The target is Group-specific protein.

Target sequence: MRARYFEYMVSYTFGSYKGNGNGSIILKFNRRINGRMLKKAKDHIEMNNKFQNVVIQNYKLLRECRS

Starting minibinder sequence: HNDPGEYEIDRIEEEIVFNGRTYPVRTIFYERNGMIRVVTTVRKADKPDDFVEITKRVSGGMKMGRRQARENIDMALKFLQ

Every structure and binding outcome here comes from computation rather than experiment.

The first mutant makes two swaps in the binder, phenylalanine 51 to methionine in strand 4 and lysine 78 to glutamine in helix 1, and is expected to be a stronger binder than the start. Phe51 lies against the target's Tyr5, Lys28, Phe29 and Asn30, while Met51 touches only Tyr5. Gln78 keeps a backbone hydrogen bond to the target's Lys40 and adds contact with His44. Removing a positive charge near Lys40 may help, though neither swap can be credited alone. Both go into the parent sequence, the best design so far, on which each new mutant is built and against which it is judged.

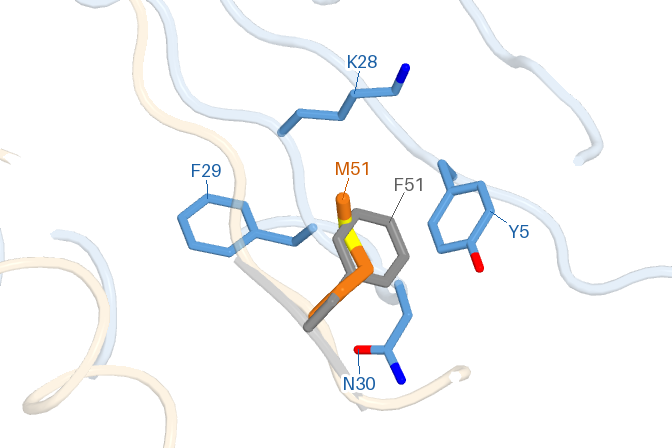
Phenylalanine 51 to methionine, with the old side chain in gray, the new one in orange, and the target's Tyr5, Lys28, Phe29 and Asn30 in blue. These views use one predicted model apiece and draw its polar contacts as dashes; the text counts only contacts that most of the models share.

Changing threonine 55 to glutamate and phenylalanine 79 to isoleucine is predicted to weaken binding greatly. In the parent sequence, Thr55 in strand 4 pairs backbone to backbone with the target's Ile26, and Phe79 in helix 1 nestles among the target's Phe29, Met37, Lys40 and Ala41. The mutant cannot be placed reliably on the target, so the trouble could lie at either site.

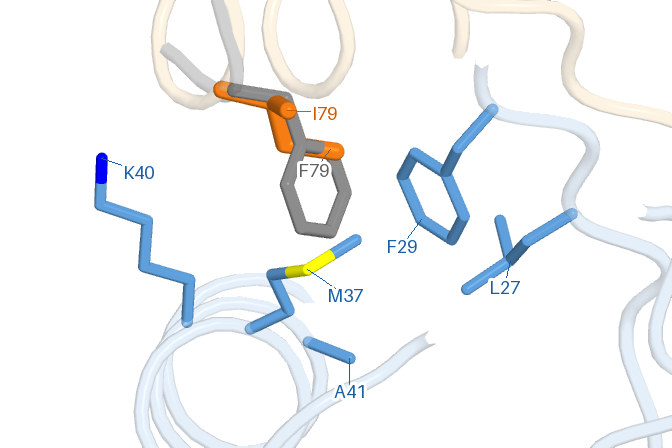
Phenylalanine 79 to isoleucine, overlaid on the parent's pose beside the target's Leu27, Phe29, Met37, Lys40 and Ala41.

Swapping methionine 51 to tryptophan is expected to reduce affinity sharply. Trp51 keeps the contact with the target's Tyr5 and adds Lys28. Elsewhere, the binder's Asp49 loses the target's Ala3, and its Phe79 trades Lys40 for Leu27. The bulky ring may nudge the binder out of its best fit, despite touching more of the target itself.

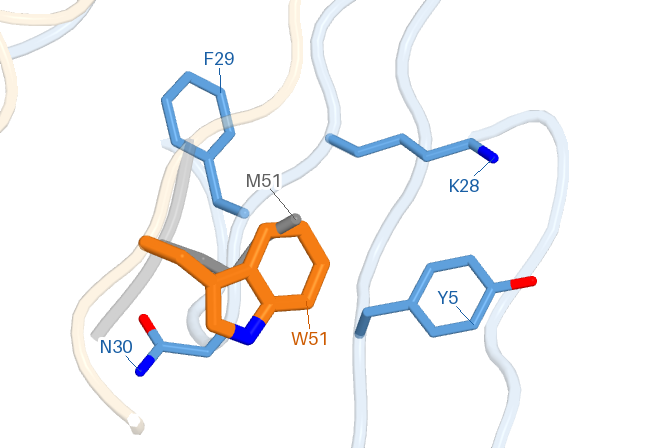
Methionine 51 to tryptophan, near the target's Tyr5, Lys28, Phe29 and Asn30.

With isoleucine 54 to leucine and lysine 56 to arginine, both in strand 4, the next mutant is expected to be a much weaker binder. Leu54 still rests on the target's Ile25 and Leu27, and Arg56, like the lysine, touches Ile25 and hydrogen-bonds to the backbone of Ser24. The binder's helix even gains some packing. These contacts do not explain why such conservative swaps cost so much.

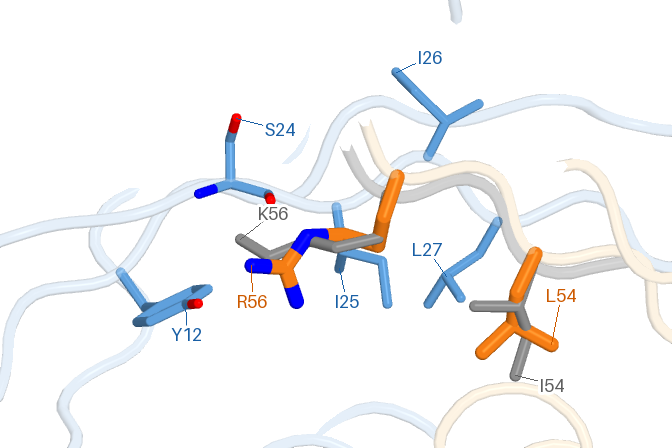
Isoleucine 54 to leucine and lysine 56 to arginine, with the target's Tyr12 and Ser24 through Leu27.

A single swap in strand 4, glutamate 53 to proline, is predicted to weaken binding severely. Although Glu53 sits near the like charge of the target's Glu7, it forms both a salt bridge and a backbone-to-backbone hydrogen bond with the target's Lys28. With proline, no dependable bound arrangement emerges. Proline has neither a charge nor a backbone NH and fits poorly in strands, so it plausibly disrupts the pairing between the two proteins.

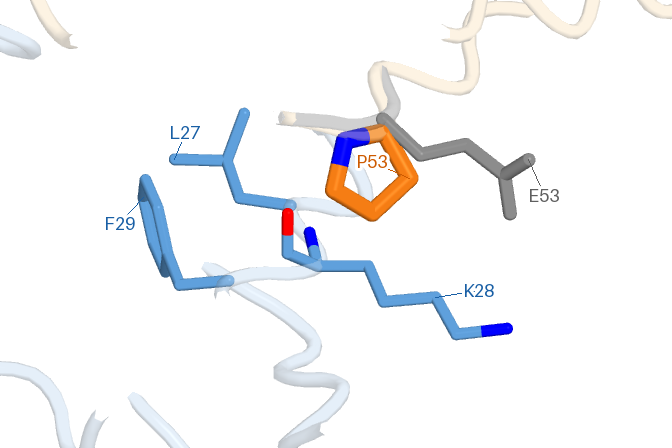
Glutamate 53 to proline, superimposed on the parent's pose next to the target's Leu27, Lys28 and Phe29.

In the binder's helix, glutamine 78 to aspartate is expected to enhance affinity. Asp78 retains the glutamine's backbone hydrogen bond to the target's Lys40 and its contact with His44. It adds packing and a salt bridge with Lys40, plus a hydrogen bond to His44. A short, negative side chain seems well matched to this lysine and histidine pair, and Asp78 joins the parent sequence.

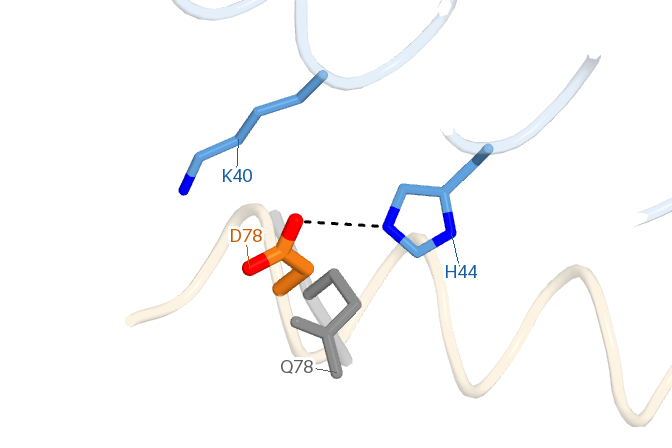
Glutamine 78 to aspartate, beside the target's Lys40 and His44.

Combining glutamate 53 to lysine with phenylalanine 79 to glutamine is expected to give a far weaker binder. The binder sits differently, and neither new residue holds a lasting contact with the target. Lys53 would put a positive charge by the target's Lys28, where there was a salt bridge, while Gln79 would bring a polar amide to the greasy patch around the target's Phe29 and Met37. Either could dislodge the binder.

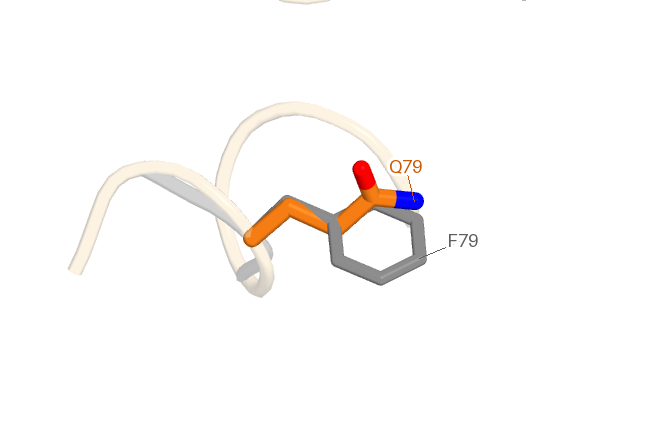
Phenylalanine 79 to glutamine, with the parent binder laid onto the mutant's pose and no target residue close enough to draw.

Arginine 43 to tryptophan in strand 3, together with aspartate 50 to arginine in a loop, is predicted to weaken binding substantially. Arg43 grazes the target's Tyr5, whereas Trp43 finds no consistent partner. Asp50 hydrogen-bonds to the target's Asn30, which Arg50 only brushes. The binder also loses hydrogen bonds from Asp49 to Asn30 and from Lys56 to the target's Tyr12 and Ser24, suggesting a disturbance that spreads along the interface.

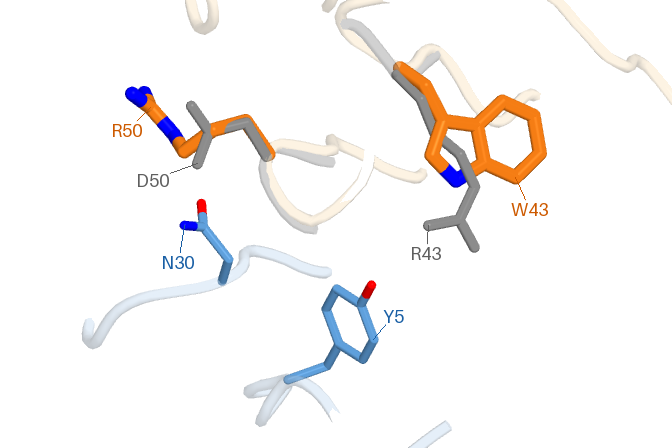
Arginine 43 to tryptophan and aspartate 50 to arginine, with the target's Tyr5 and Asn30.

The pair isoleucine 54 to valine and methionine 75 to threonine is expected to reduce affinity greatly. Val54 still meets the target's Ile25 and Leu27. In the binder's helix, Met75 spans the target's Ile25 and His44, but the shorter Thr75 keeps His44, loses Ile25 and hydrogen-bonds to Asn48. The salt bridge from the binder's Asp78 to Lys40 also disappears. The new hydrogen bond apparently cannot repay these losses, though each swap's share is unknown.

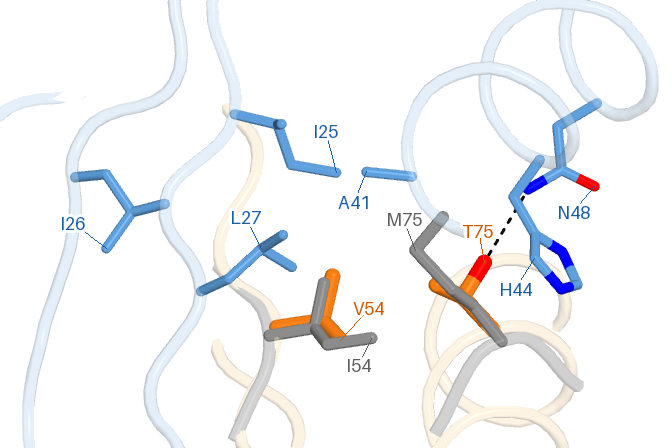
Isoleucine 54 to valine and methionine 75 to threonine, among the target's Ile25, Ile26, Leu27, Ala41, His44 and Asn48.

On its own, phenylalanine 79 to valine is predicted to weaken binding drastically. The mutant has no trustworthy docked position, so its contacts cannot be read. Valine is short and branches right beside the backbone, and it probably cannot fill the space that the ring occupies among the target's Phe29, Met37, Lys40 and Ala41.

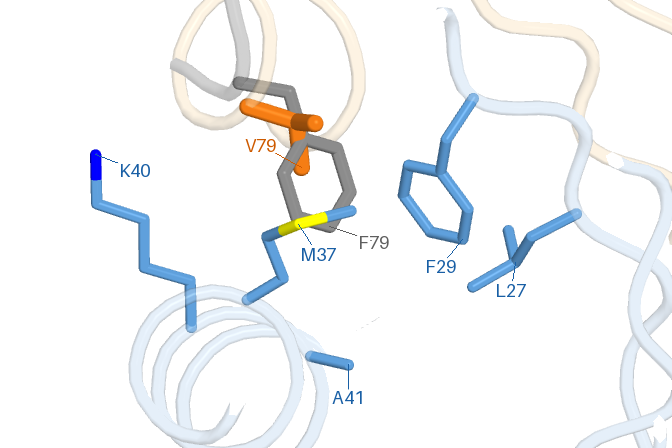
Phenylalanine 79 to valine, with the target's Leu27, Phe29, Met37, Lys40 and Ala41.

Two helix swaps, glutamate 71 to serine and aspartate 74 to glutamine, are predicted to strengthen binding. Before and after, the binder's residue 71 rests against the target's Asn48 and residue 74 only skims His44, so the contacts offer no explanation. Shedding negative charge from this stretch of helix may help, but the swaps are not tested separately. Both are carried into the parent sequence.

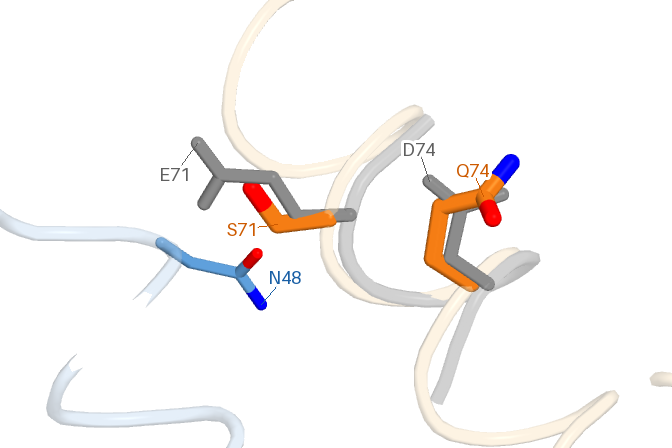
Glutamate 71 to serine and aspartate 74 to glutamine, with the target's Asn48.

A mutant with valine 52 to glycine in strand 4 is expected to be a weaker binder. Val52 leans on the target's Phe29, while glycine, lacking a side chain, hardly reaches Phe29 or Lys28. The binder's Ile54 picks up contact with Phe29, but its Met51 loses Lys28. Lost hydrophobic cover and a floppier strand are both plausible causes.

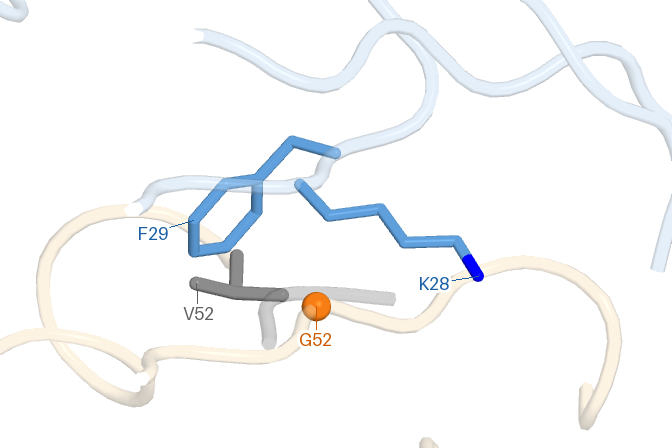
Valine 52 to glycine, next to the target's Lys28 and Phe29.

Changing serine 71 to phenylalanine is expected to leave affinity about the same. The large ring contacts the target's Asn48 just as the small serine does, and finds no new partner. This helix position seems to have room for bulk without rewarding it, and the parent sequence keeps Ser71.

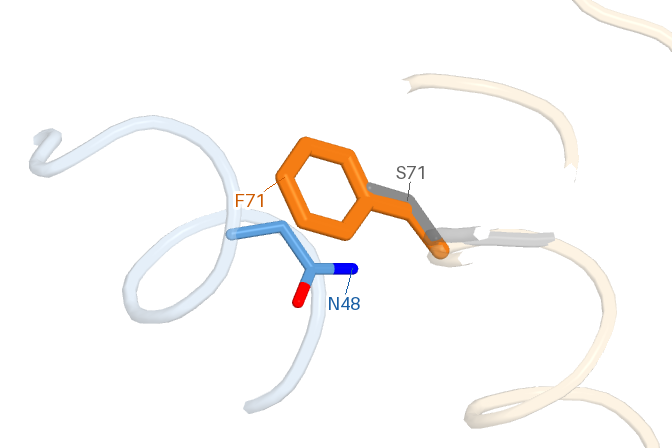
Serine 71 to phenylalanine, beside the target's Asn48.

Aspartate 50 to serine, paired with methionine 51 to tyrosine, is expected to reduce affinity. Ser50 gives up the hydrogen bond to the target's Asn30, and the binder's Asp49 shifts its backbone hydrogen bond from Asn30 to Tyr5. Tyr51 touches the target's Tyr5 and Lys28, as Met51 does in the current parent sequence. The loop's looser hold on Asn30 may be responsible, as may an aromatic ring at 51, which would fit the tryptophan result.

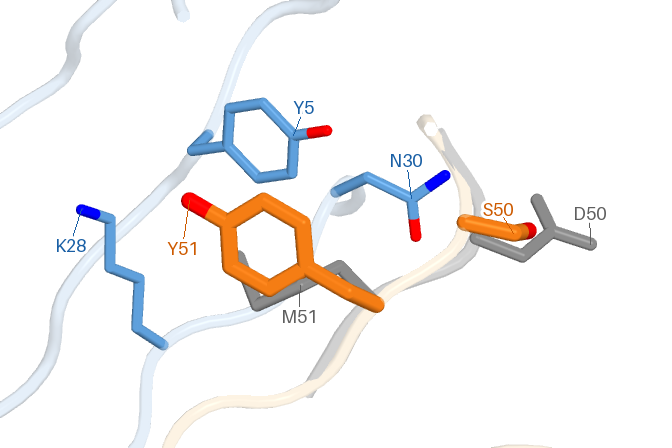
Aspartate 50 to serine and methionine 51 to tyrosine, near the target's Tyr5, Lys28 and Asn30.

The mutant carrying aspartate 50 to asparagine and glutamate 53 to tyrosine is expected to be a much weaker binder. In the parent sequence, Asp50 hydrogen-bonds to the target's Asn30 and Glu53 pairs with its Lys28. The mutant yields no convincing complex. Removing two acidic side chains around this lysine-bearing strand is one possible cause, but the effects cannot be separated.

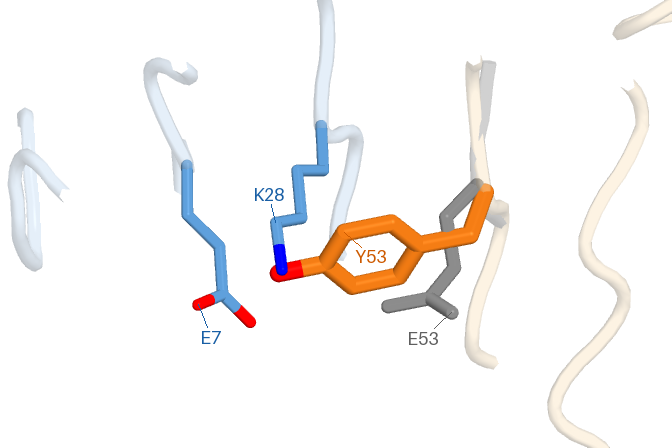
Glutamate 53 to tyrosine, overlaid on the parent's pose with the target's Glu7 and Lys28.

Swapping valine 52 to tryptophan and methionine 75 to serine is predicted to weaken binding greatly. The binder adopts another pose, in which Trp52 lies against the target's Phe14 and Phe51 instead of Phe29. Ser75 keeps no regular contact, where methionine reached the target's Ile25 and His44. Added bulk on the strand, lost hydrophobic reach from the helix, or both may make the original fit unfavorable.

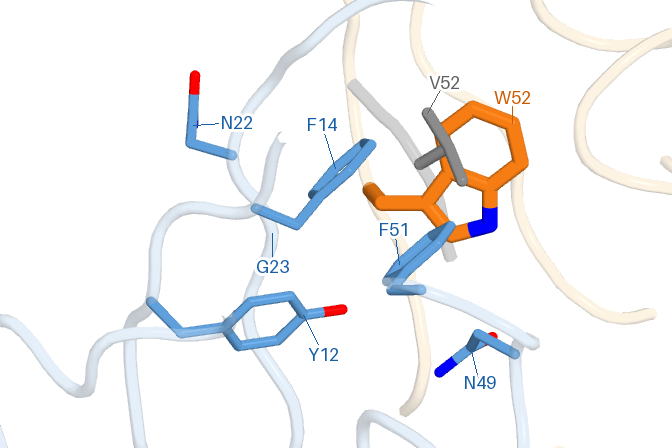
Valine 52 to tryptophan, with the parent binder laid onto the mutant's pose near the target's Tyr12, Phe14, Asn22, Gly23, Asn49 and Phe51.

Isoleucine 54 to lysine is expected to reduce affinity steeply. Ile54 sits on the target's hydrophobic Ile25 and Leu27, whereas Lys54 has no stable partner and the binder settles in a different pose. Burying a charge against those side chains is probably too costly.

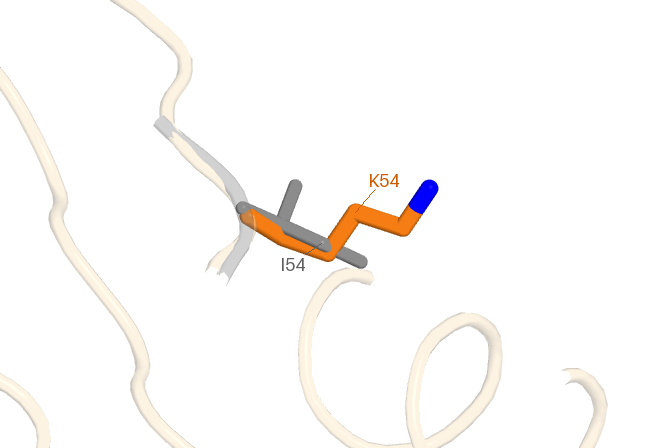
Isoleucine 54 to lysine, with the parent binder superimposed on the mutant's pose and no target residue near enough to show.

With arginine 43 to serine and phenylalanine 79 to leucine, predicted binding is essentially unchanged. Ser43 loses the hydrogen bond that Arg43 now makes to the target's Tyr5. Leu79 holds on to the target's Met37 and Lys40 but not Phe29 or Ala41, which the binder's Met51 and Met75 pick up, respectively. Leucine may fill enough of the patch for these flexible side chains to cover the rest. The parent sequence stays as it is.

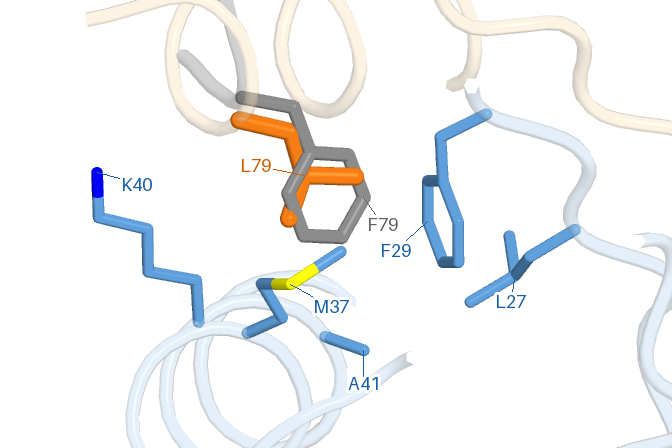
Phenylalanine 79 to leucine, among the target's Leu27, Phe29, Met37, Lys40 and Ala41.

The best design overall carries phenylalanine 51 to methionine, glutamate 71 to serine, aspartate 74 to glutamine and lysine 78 to aspartate. It is expected to be a far stronger binder than the start, and its interface is predicted with confidence.

Final sequence: HNDPGEYEIDRIEEEIVFNGRTYPVRTIFYERNGMIRVVTTVRKADKPDDMVEITKRVSGGMKMGRRQARSNIQMALDFLQ

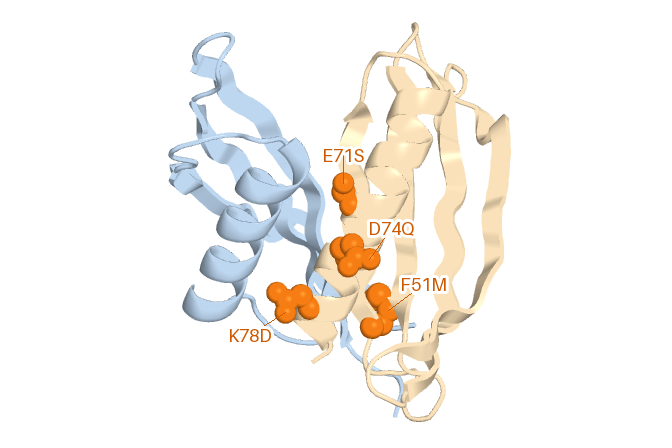
The whole final complex, with the target in pale blue, the binder in pale orange, and side chains that differ from the start as orange spheres.

Against this target, the predictions favor a binder that pairs a strand with the target's own and lays a helix alongside. On the strand, the binder's Glu53 and Thr55 make backbone hydrogen bonds to the target's Lys28 and Ile26, and Lys56 reaches its Tyr12 and Ser24. Hydrophobic side chains of modest size are preferred around them: methionine at 51, valine at 52 against the target's Phe29, and isoleucine at 54 against its Ile25 and Leu27. In the preceding loop, Asp49 and Asp50 hold the target's Asn30.

On the helix, the predictions favor a long hydrophobic methionine at 75, an aspartate at 78 facing the target's Lys40 and His44, and phenylalanine at 79, where leucine is tolerated in the one pairing tried. Position 71 accepts serine or phenylalanine, and the binder's Arg43 appears dispensable, at least alongside Leu79.

Single swaps argue against tryptophan at 51, glycine at 52, proline at 53, lysine at 54 and valine at 79. Paired swaps suggest, less directly, avoiding small polar residues at 75, isoleucine or glutamine at 79, and loss of the acids at 50 and 53. Even conservative changes to the strand deserve caution, since leucine at 54 with arginine at 56 is predicted to weaken binding greatly.